Substitutions in a minibinder against orotate phosphoribosyltransferase

The target was orotate phosphoribosyltransferase, an enzyme of pyrimidine synthesis, from a Nitrospirota bacterium. The site combined a largely hydrophobic surface, including target Y7, L11, I32, P36, L114, L137 and L142, with charged residues such as K60, D86, R117 and D141.

The target sequence, possibly a single domain of the protein, was: MLSHPKYRRLLAELIADHLKGWDIQAVGGMEIGAIPIATAVADYVYDRTGGELRTFVVRKKPKDHGMKHAVEGAFESGDRVLVVDDVLTTGQATIDAITHARAAGLDVRHALVLVDRQEDGGRARVEALGVPLTSLLTLQDLKNLKGQPDP

The starting binder, 64 residues long with two helices at the interface, was: MSEEEEEEESYVDRKKQILEAINEYVREFFAEYEEEIEEEGDEELLEELEERIEEFEEIIEIVF

Backbone model:
Amino acid sequence: MLSHPKYRRLLAELIADHLKGWDIQAVGGMEIGAIPIATAVADYVYDRTGGELRTFVVRKKPKDHGMKHAVEGAFESGDRVLVVDDVLTTGQATIDAITHARAAGLDVRHALVLVDRQEDGGRARVEALGVPLTSLLTLQDLKNLKGQPDP
Amino acid sequence: MSEEEEEEESYVDRKKQILEAINEYVREFFAEYEEEIEEEGDEELLEELEERIEEFEEIIEIVF
Repeated sequence: MLSHPKYRRLLAELIADHLKGWDIQAVGGMEIGAIPIATAVADYVYDRTGGELRTFVVRKKPKDHGMKHAVEGAFESGDRVLVVDDVLTTGQATIDAITHARAAGLDVRHALVLVDRQEDGGRARVEALGVPLTSLLTLQDLKNLKGQPDP
Repeated sequence: MSEEEEEEESYVDRKKQILEAINEYVREFFAEYEEEIEEEGDEELLEELEERIEEFEEIIEIVF
């Protein structure tokens, strides 16, 4: 799992720089893509500051009790949260995560994805929920990197 | 160097760092987690994880 702690820390540091001023108490999102991201950030925040950033996971198929039972983790009602995911395409997974988090009593302040594929209007759909979206990479970024040598 | 050239090099370096972190941590997490799920026999979760792995393979191939 943690064979590359250098890169886990690097990813977490990059995300944590965005968190400055966002006033976030918990980080989480849809199973599975959110898990390595939320874990890395929470570990980093604890290691760096001693602060405890809570984590949560949204299950894809909650069974018997509606959307409140879809959200698992150490969150508290009213927590100001960041929703994370690995790749944005249609935006549906991020929308679902936001919707379920809100149903569980969370205050979703921001969303962050590692890669925005810039297709099917996904960013606009997420932002229509009133949640600012940040991406670390876009399809255009990937195209700009094509063929670039390593330093 | 001009300010424009310095900003472009910083942009490229930063984006490469992000891609490297994804490649070396996130993709490795998915690969290791796949092994655990295969042992547990959760077919639905395994299928989702394989989709995540394929998604990032496509992303990496855009660059390389």

All structures were modelled, and the effect of each change on binding was assessed by computation rather than experiment. In each round a script made substitutions in the parent sequence, meaning the best binder up to that point, and the variant was compared with that parent.

Round 1 paired E20D with F30K and gave a large predicted loss. Binder E20 had hydrogen-bonded to target Y7, while binder F30 had rested against target I32, G33 and P36. The variant could not be placed reliably on the target, so its contacts were unknown. Lysine would put a charge against a nonpolar patch, and the shorter aspartate might not reach the tyrosine, so either could have contributed.

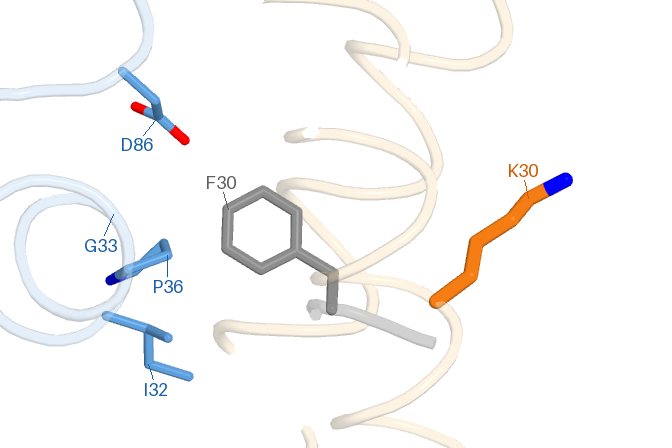
F30K is shown near target I32, G33, P36 and D86, with the variant overlaid on the parent's pose, the old side chain gray, the new one orange and target residues blue. Here and below, any dashes link polar atoms that lie close in one sampled model; the text counts only contacts that most of the models share.

In round 2, E24L and R52P together ranked lower. Leucine at binder position 24 kept the contact with target Y7. Proline at position 52 only grazed target D86, where arginine had formed a salt bridge, and the neighboring bridges from binder E48 to target K60 and from binder E55 to target R117 also disappeared. Proline lacks the backbone hydrogen that helices use for hydrogen bonding, so it may have disturbed this stretch of the second helix.

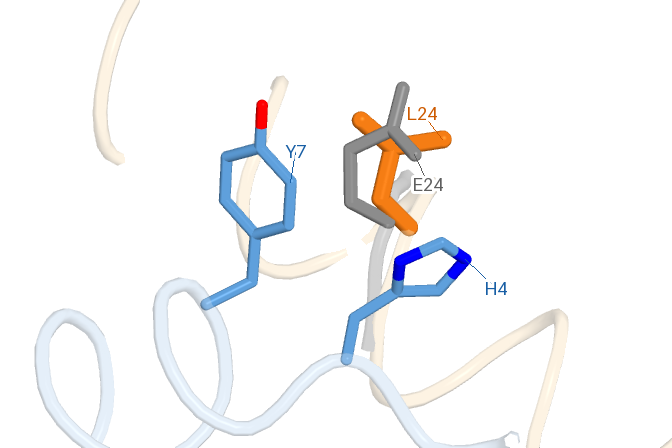
E24L is shown beside target H4 and Y7.

Round 3 introduced Y25N and E32Y, and predicted binding was reduced. Binder Y25 had nestled among target Y7, R8, L11, P36 and A40, with a hydrogen bond to the P36 backbone. Asparagine reached only target R8, and the new tyrosine at position 32 gave up the contact with target M1. Vacating the space filled by the Y25 ring seemed the likelier cost.

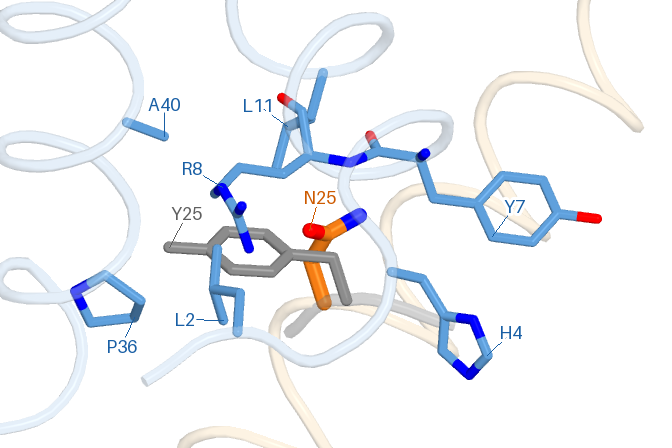
Y25N is shown among target Y7, R8, L11, P36 and A40.

Y11L and E55R, in round 4, were computed to be unfavorable. Leucine could not supply the hydrogen bonds that binder Y11 had made to target D141 and N144. Arginine at position 55 lost the salt bridge to target R117 and most of the contact with target V87. Repulsion between the arginines was a plausible cause, and a new bridge from binder R52 to target D85 did not compensate.

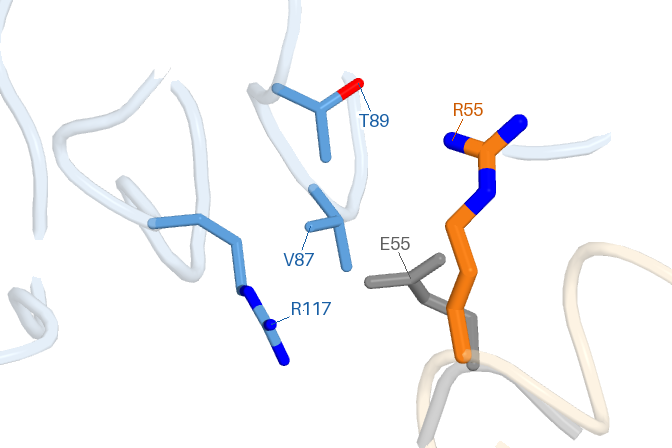
E55R is shown with target V87, T89 and R117.

Round 5 combined E24D with V63M and ranked far lower. Aspartate still touched target Y7, and methionine, near the binder's C terminus, lay against target L142 and L145 as valine had. Elsewhere, binder Y25 lost contact with target Y7, and binder K16 no longer packed against target Q148. Aspartate is a poorer helix former than glutamate, but the contacts did not explain so large a drop.

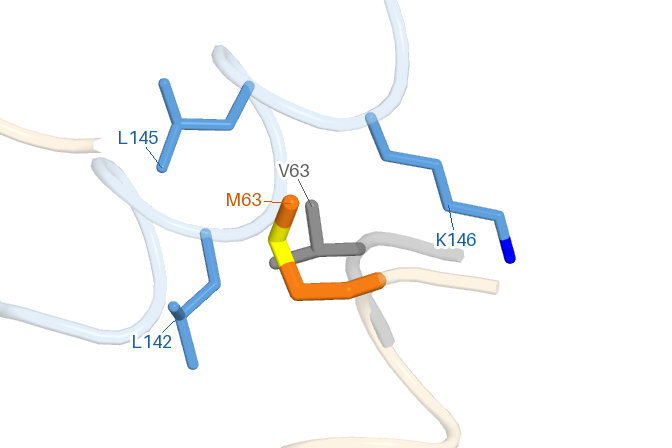
V63M is shown next to target L142, L145 and K146.

With E24K and F29W, round 6 produced a predicted gain. Lysine preserved the contact with target Y7. Tryptophan kept phenylalanine's contacts with target I35 and P36 and also reached target I32. Its larger ring probably covered this hydrophobic patch more fully, although its effect could not be separated from the lysine's. Both substitutions entered the parent sequence.

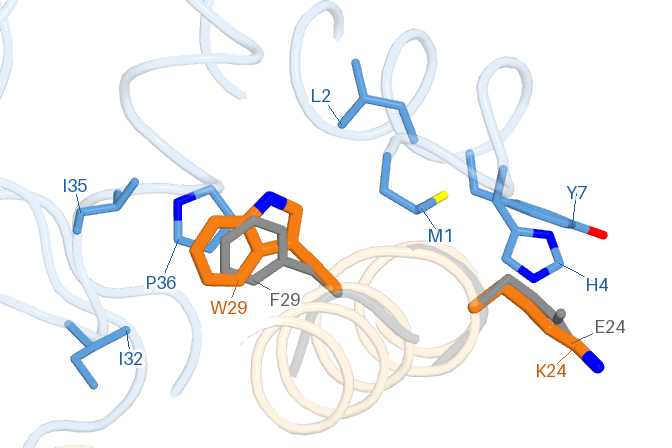
F29W and E24K are shown with target Y7, I32, I35 and P36.

Y25M and E55F greatly reduced predicted binding in round 7, and no reliable arrangement of the complex emerged. Methionine lacked the ring and hydroxyl with which binder Y25 had engaged target P36 and its surroundings. Phenylalanine could not reproduce the salt bridge from binder E55 to target R117. Hydrophobic character alone appeared insufficient at one or both positions.

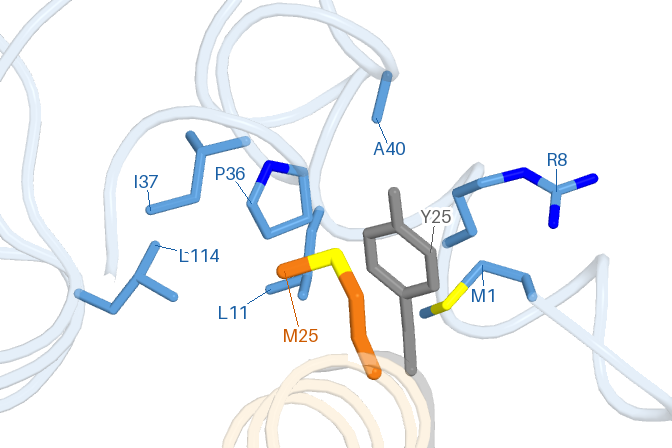
Y25M is shown with target R8, L11, P36, A40 and L114.

The round 8 variant, carrying K15R and E32K, ranked lower. Arginine retained the salt bridge to target D141 and the contacts with target L137 and L145, but lost lysine's hydrogen bond to the backbone of target L136. Binder K32 still touched target M1. Lysine's compact charged tip may have fitted position 15 better, though the charge reversal at position 32 could also have mattered.

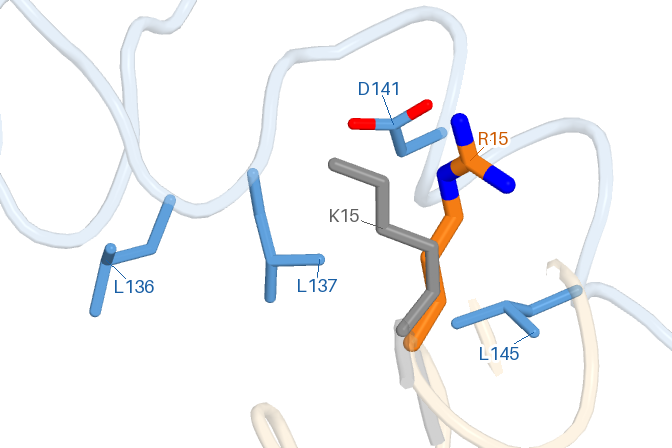
K15R is shown beside target L136, L137, D141 and L145.

Round 9 brought L19M and W29K, for a predicted loss. Methionine took over leucine's contact with target L137. Lysine at position 29 touched target S3 and P36 but no longer met I32 or I35. A slender, charged side chain was presumably a poor replacement for a broad ring over these target isoleucines.

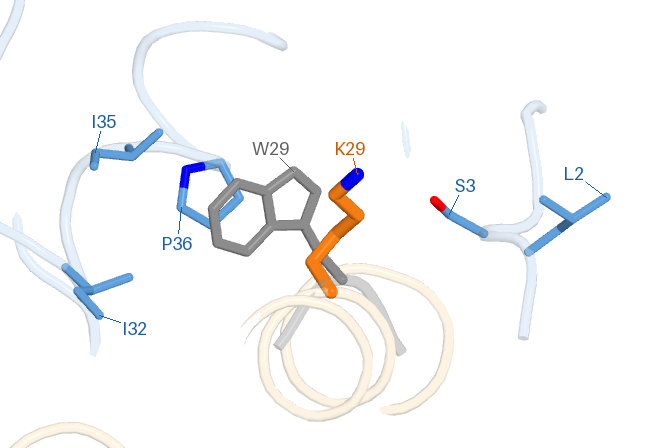
W29K is shown with target S3, I32, I35 and P36.

In round 10, F30V and F56L were computed to be strongly unfavorable. Valine made none of binder F30's contacts with target I32, G33 and P36. Leucine at position 56 stayed against target D86 but lost target V87, and the bridge from binder E55 to target R117 broke. Both replacements were still hydrophobic, which suggested that size and shape mattered at one or both sites.

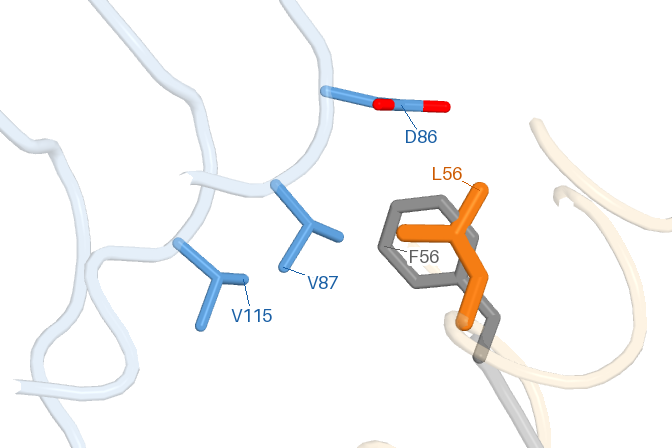
F56L is shown near target D86, V87 and V115.

Y25I and F56V followed in round 11 and ranked far below the parent sequence. Isoleucine found no lasting contact where tyrosine had spanned target Y7, R8, L11, P36 and A40. Valine only brushed target D86 and missed V87. These short, beta-branched side chains probably could not reach the surfaces that the aromatic rings had covered.

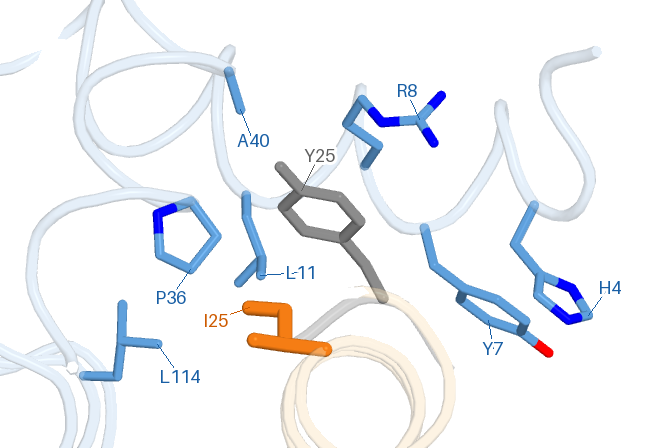
Y25I is shown among target Y7, R8, L11, P36 and A40.

After Y11H and L49N in round 12, predicted binding was essentially unchanged, and the parent was kept. Histidine dropped the hydrogen bonds to target D141 and N144, while asparagine maintained leucine's contact with target I32. The bonds from binder Y11 therefore looked dispensable, although new contacts, such as binder L19 against target L142, may have offset their loss.

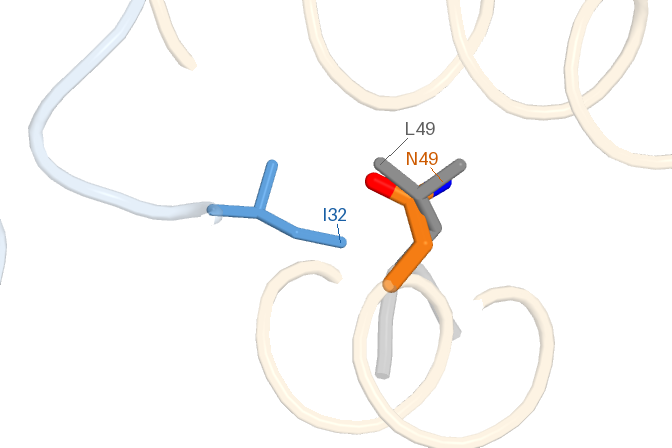
L49N is shown beside target I32.

Round 13 tested Y11R with E32Q, which ranked about level with the parent and were not carried forward. The hydrogen bonds to target D141 and N144 again vanished. Glutamine exchanged the contact with target M1 for a hydrogen bond to the backbone of target L2. This repeated tolerance at binder position 11 pointed toward E55R as the more probable source of the loss in round 4.

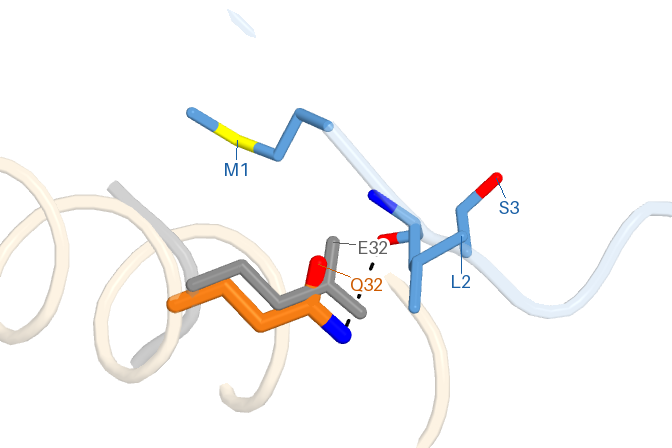
E32Q is shown with target M1, L2 and S3.

E6Y and I60M improved predicted binding in round 14. Neither position 6 in the first helix nor position 60 in the second made sustained contact with the target, before or after. Binder E44 regained a contact with target K61 seen in the starting design, but the interface offered no clear explanation, and an indirect effect on the helices was possible. The variant became the parent sequence.

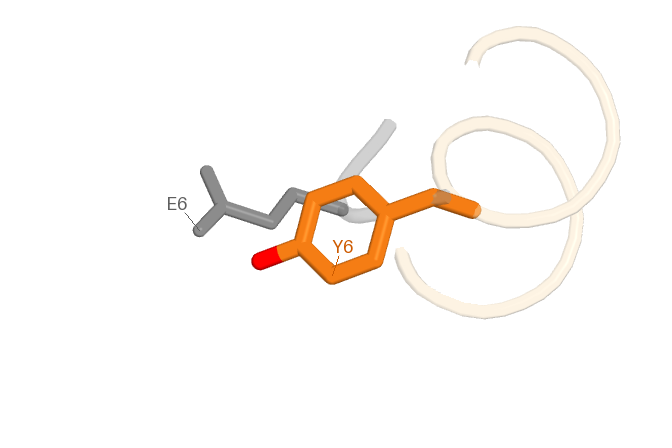
E6Y is shown with the earlier binder overlaid on the new pose and no target residue near enough to draw.

In round 15, I18T and I59T were computed to be roughly neutral and were not retained. Binder T18 kept the contacts with target L14, L136 and L137. Binder T59 still met target V87, V115 and R117, losing L142 but adding a hydrogen bond to R117. Threonine branches as isoleucine does, which may have preserved enough of the fit while its hydroxyl found a partner at position 59.

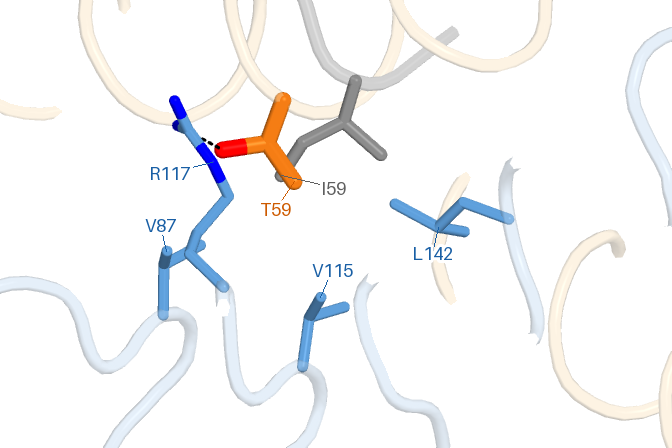
I59T is shown among target V87, V115, R117 and L142.

Round 16 made K24I and W29F, and the result was a predicted loss. Isoleucine touched target H4 as well as Y7. The restored phenylalanine held target I35 and P36 but missed M1 and I32, both of which tryptophan reached in this parent. Together with rounds 6 and 9, this supported the larger ring at position 29, although it was never changed alone.

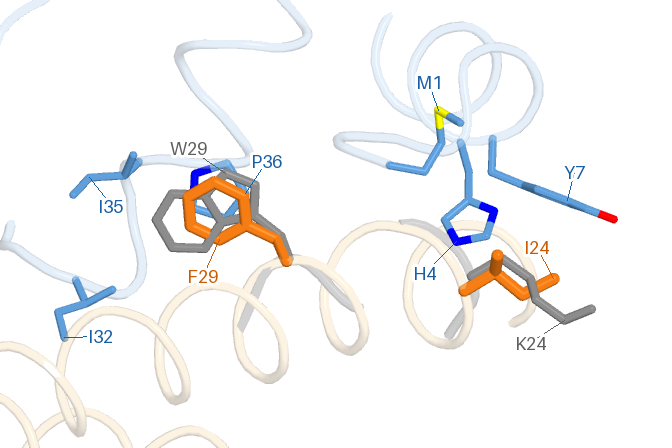
W29F and K24I are shown with target M1, H4, Y7, I32, I35 and P36.

R52N and E55W, in round 17, ranked far lower. Asparagine replaced the salt bridge to target D86 with a hydrogen bond. Tryptophan lay against target V87 and R117 without providing an opposite charge, and binder I59 lost its contact with that arginine. Both new residues still touched the target, so the drop suggested that this region favored charge pairing over neutral contact.

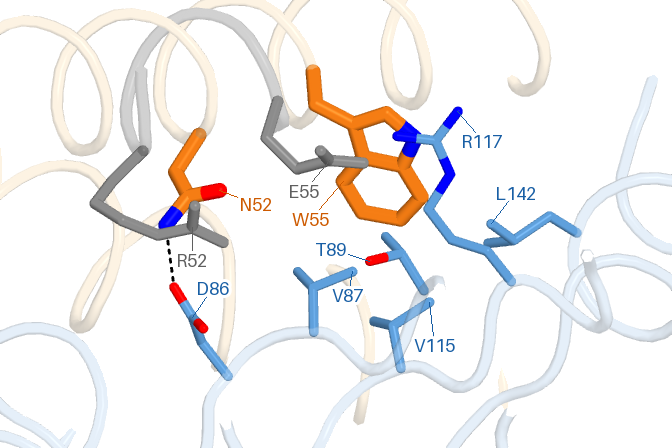
E55W and R52N are shown near target D86, V87 and R117.

E32H and E48M left predicted binding about the same in round 18, so the parent stood. Histidine lost binder E32's contact with target M1 and its hydrogen bond to target S3. Methionine gave up the salt bridge to target K60 but lay along target E31, I32 and K60. That packing may have balanced the polar losses, or those interactions may have contributed little.

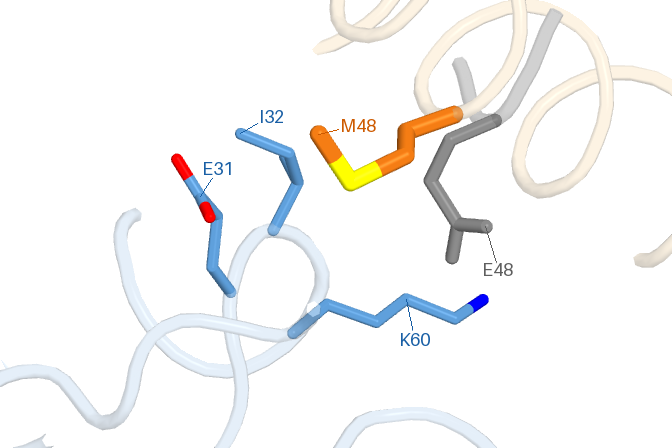
E48M is shown beside target E31, I32 and K60.

The best design overall came from round 14 and carried E6Y, E24K, F29W and I60M. It ranked far higher than the starting binder, and its interface was predicted with confidence.

Its sequence was: MSEEEYEEESYVDRKKQILEAINKYVREWFAEYEEEIEEEGDEELLEELEERIEEFEEIMEIVF

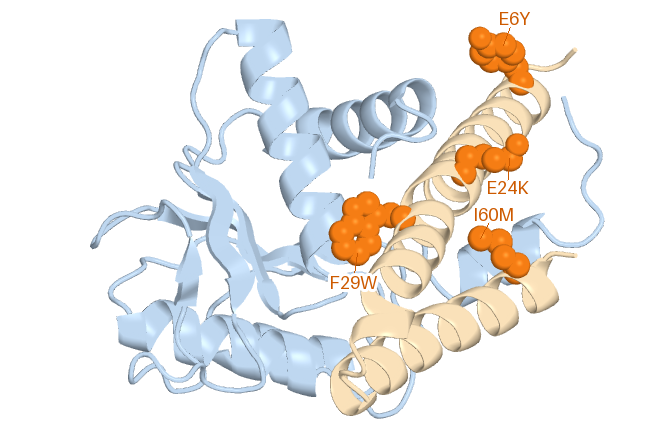
The final complex is shown with the target pale blue, the binder pale orange and the side chains that differ from the start as orange spheres.

Against this target, the predictions favored large aromatic side chains at the heart of the interface. Binder Y25 fitted between target L11, P36 and their neighbors and hydrogen-bonded to the backbone, binder W29 and F30 covered the patch around target I32 and P36, and binder F56 lay against target D86 and V87. Around this core they favored complementary charges, with binder R52 facing target D86, binder E55 facing target R117, and binder K15 reaching both target D141 and the L136 backbone. Because substitutions came in pairs, these assignments remained inferences.

The predictions were more permissive at binder positions 11, 32, 48 and 49, and accepted threonine at 18 and 59. They favored K24 alongside W29, and Y6 with M60 away from the interface, but disfavored D24 with M63 for reasons the contacts left unclear. The main changes to avoid, on this computed evidence, were smaller or charged replacements for the core aromatics, proline within the second helix, and removal or reversal of the charges facing target D86 and R117.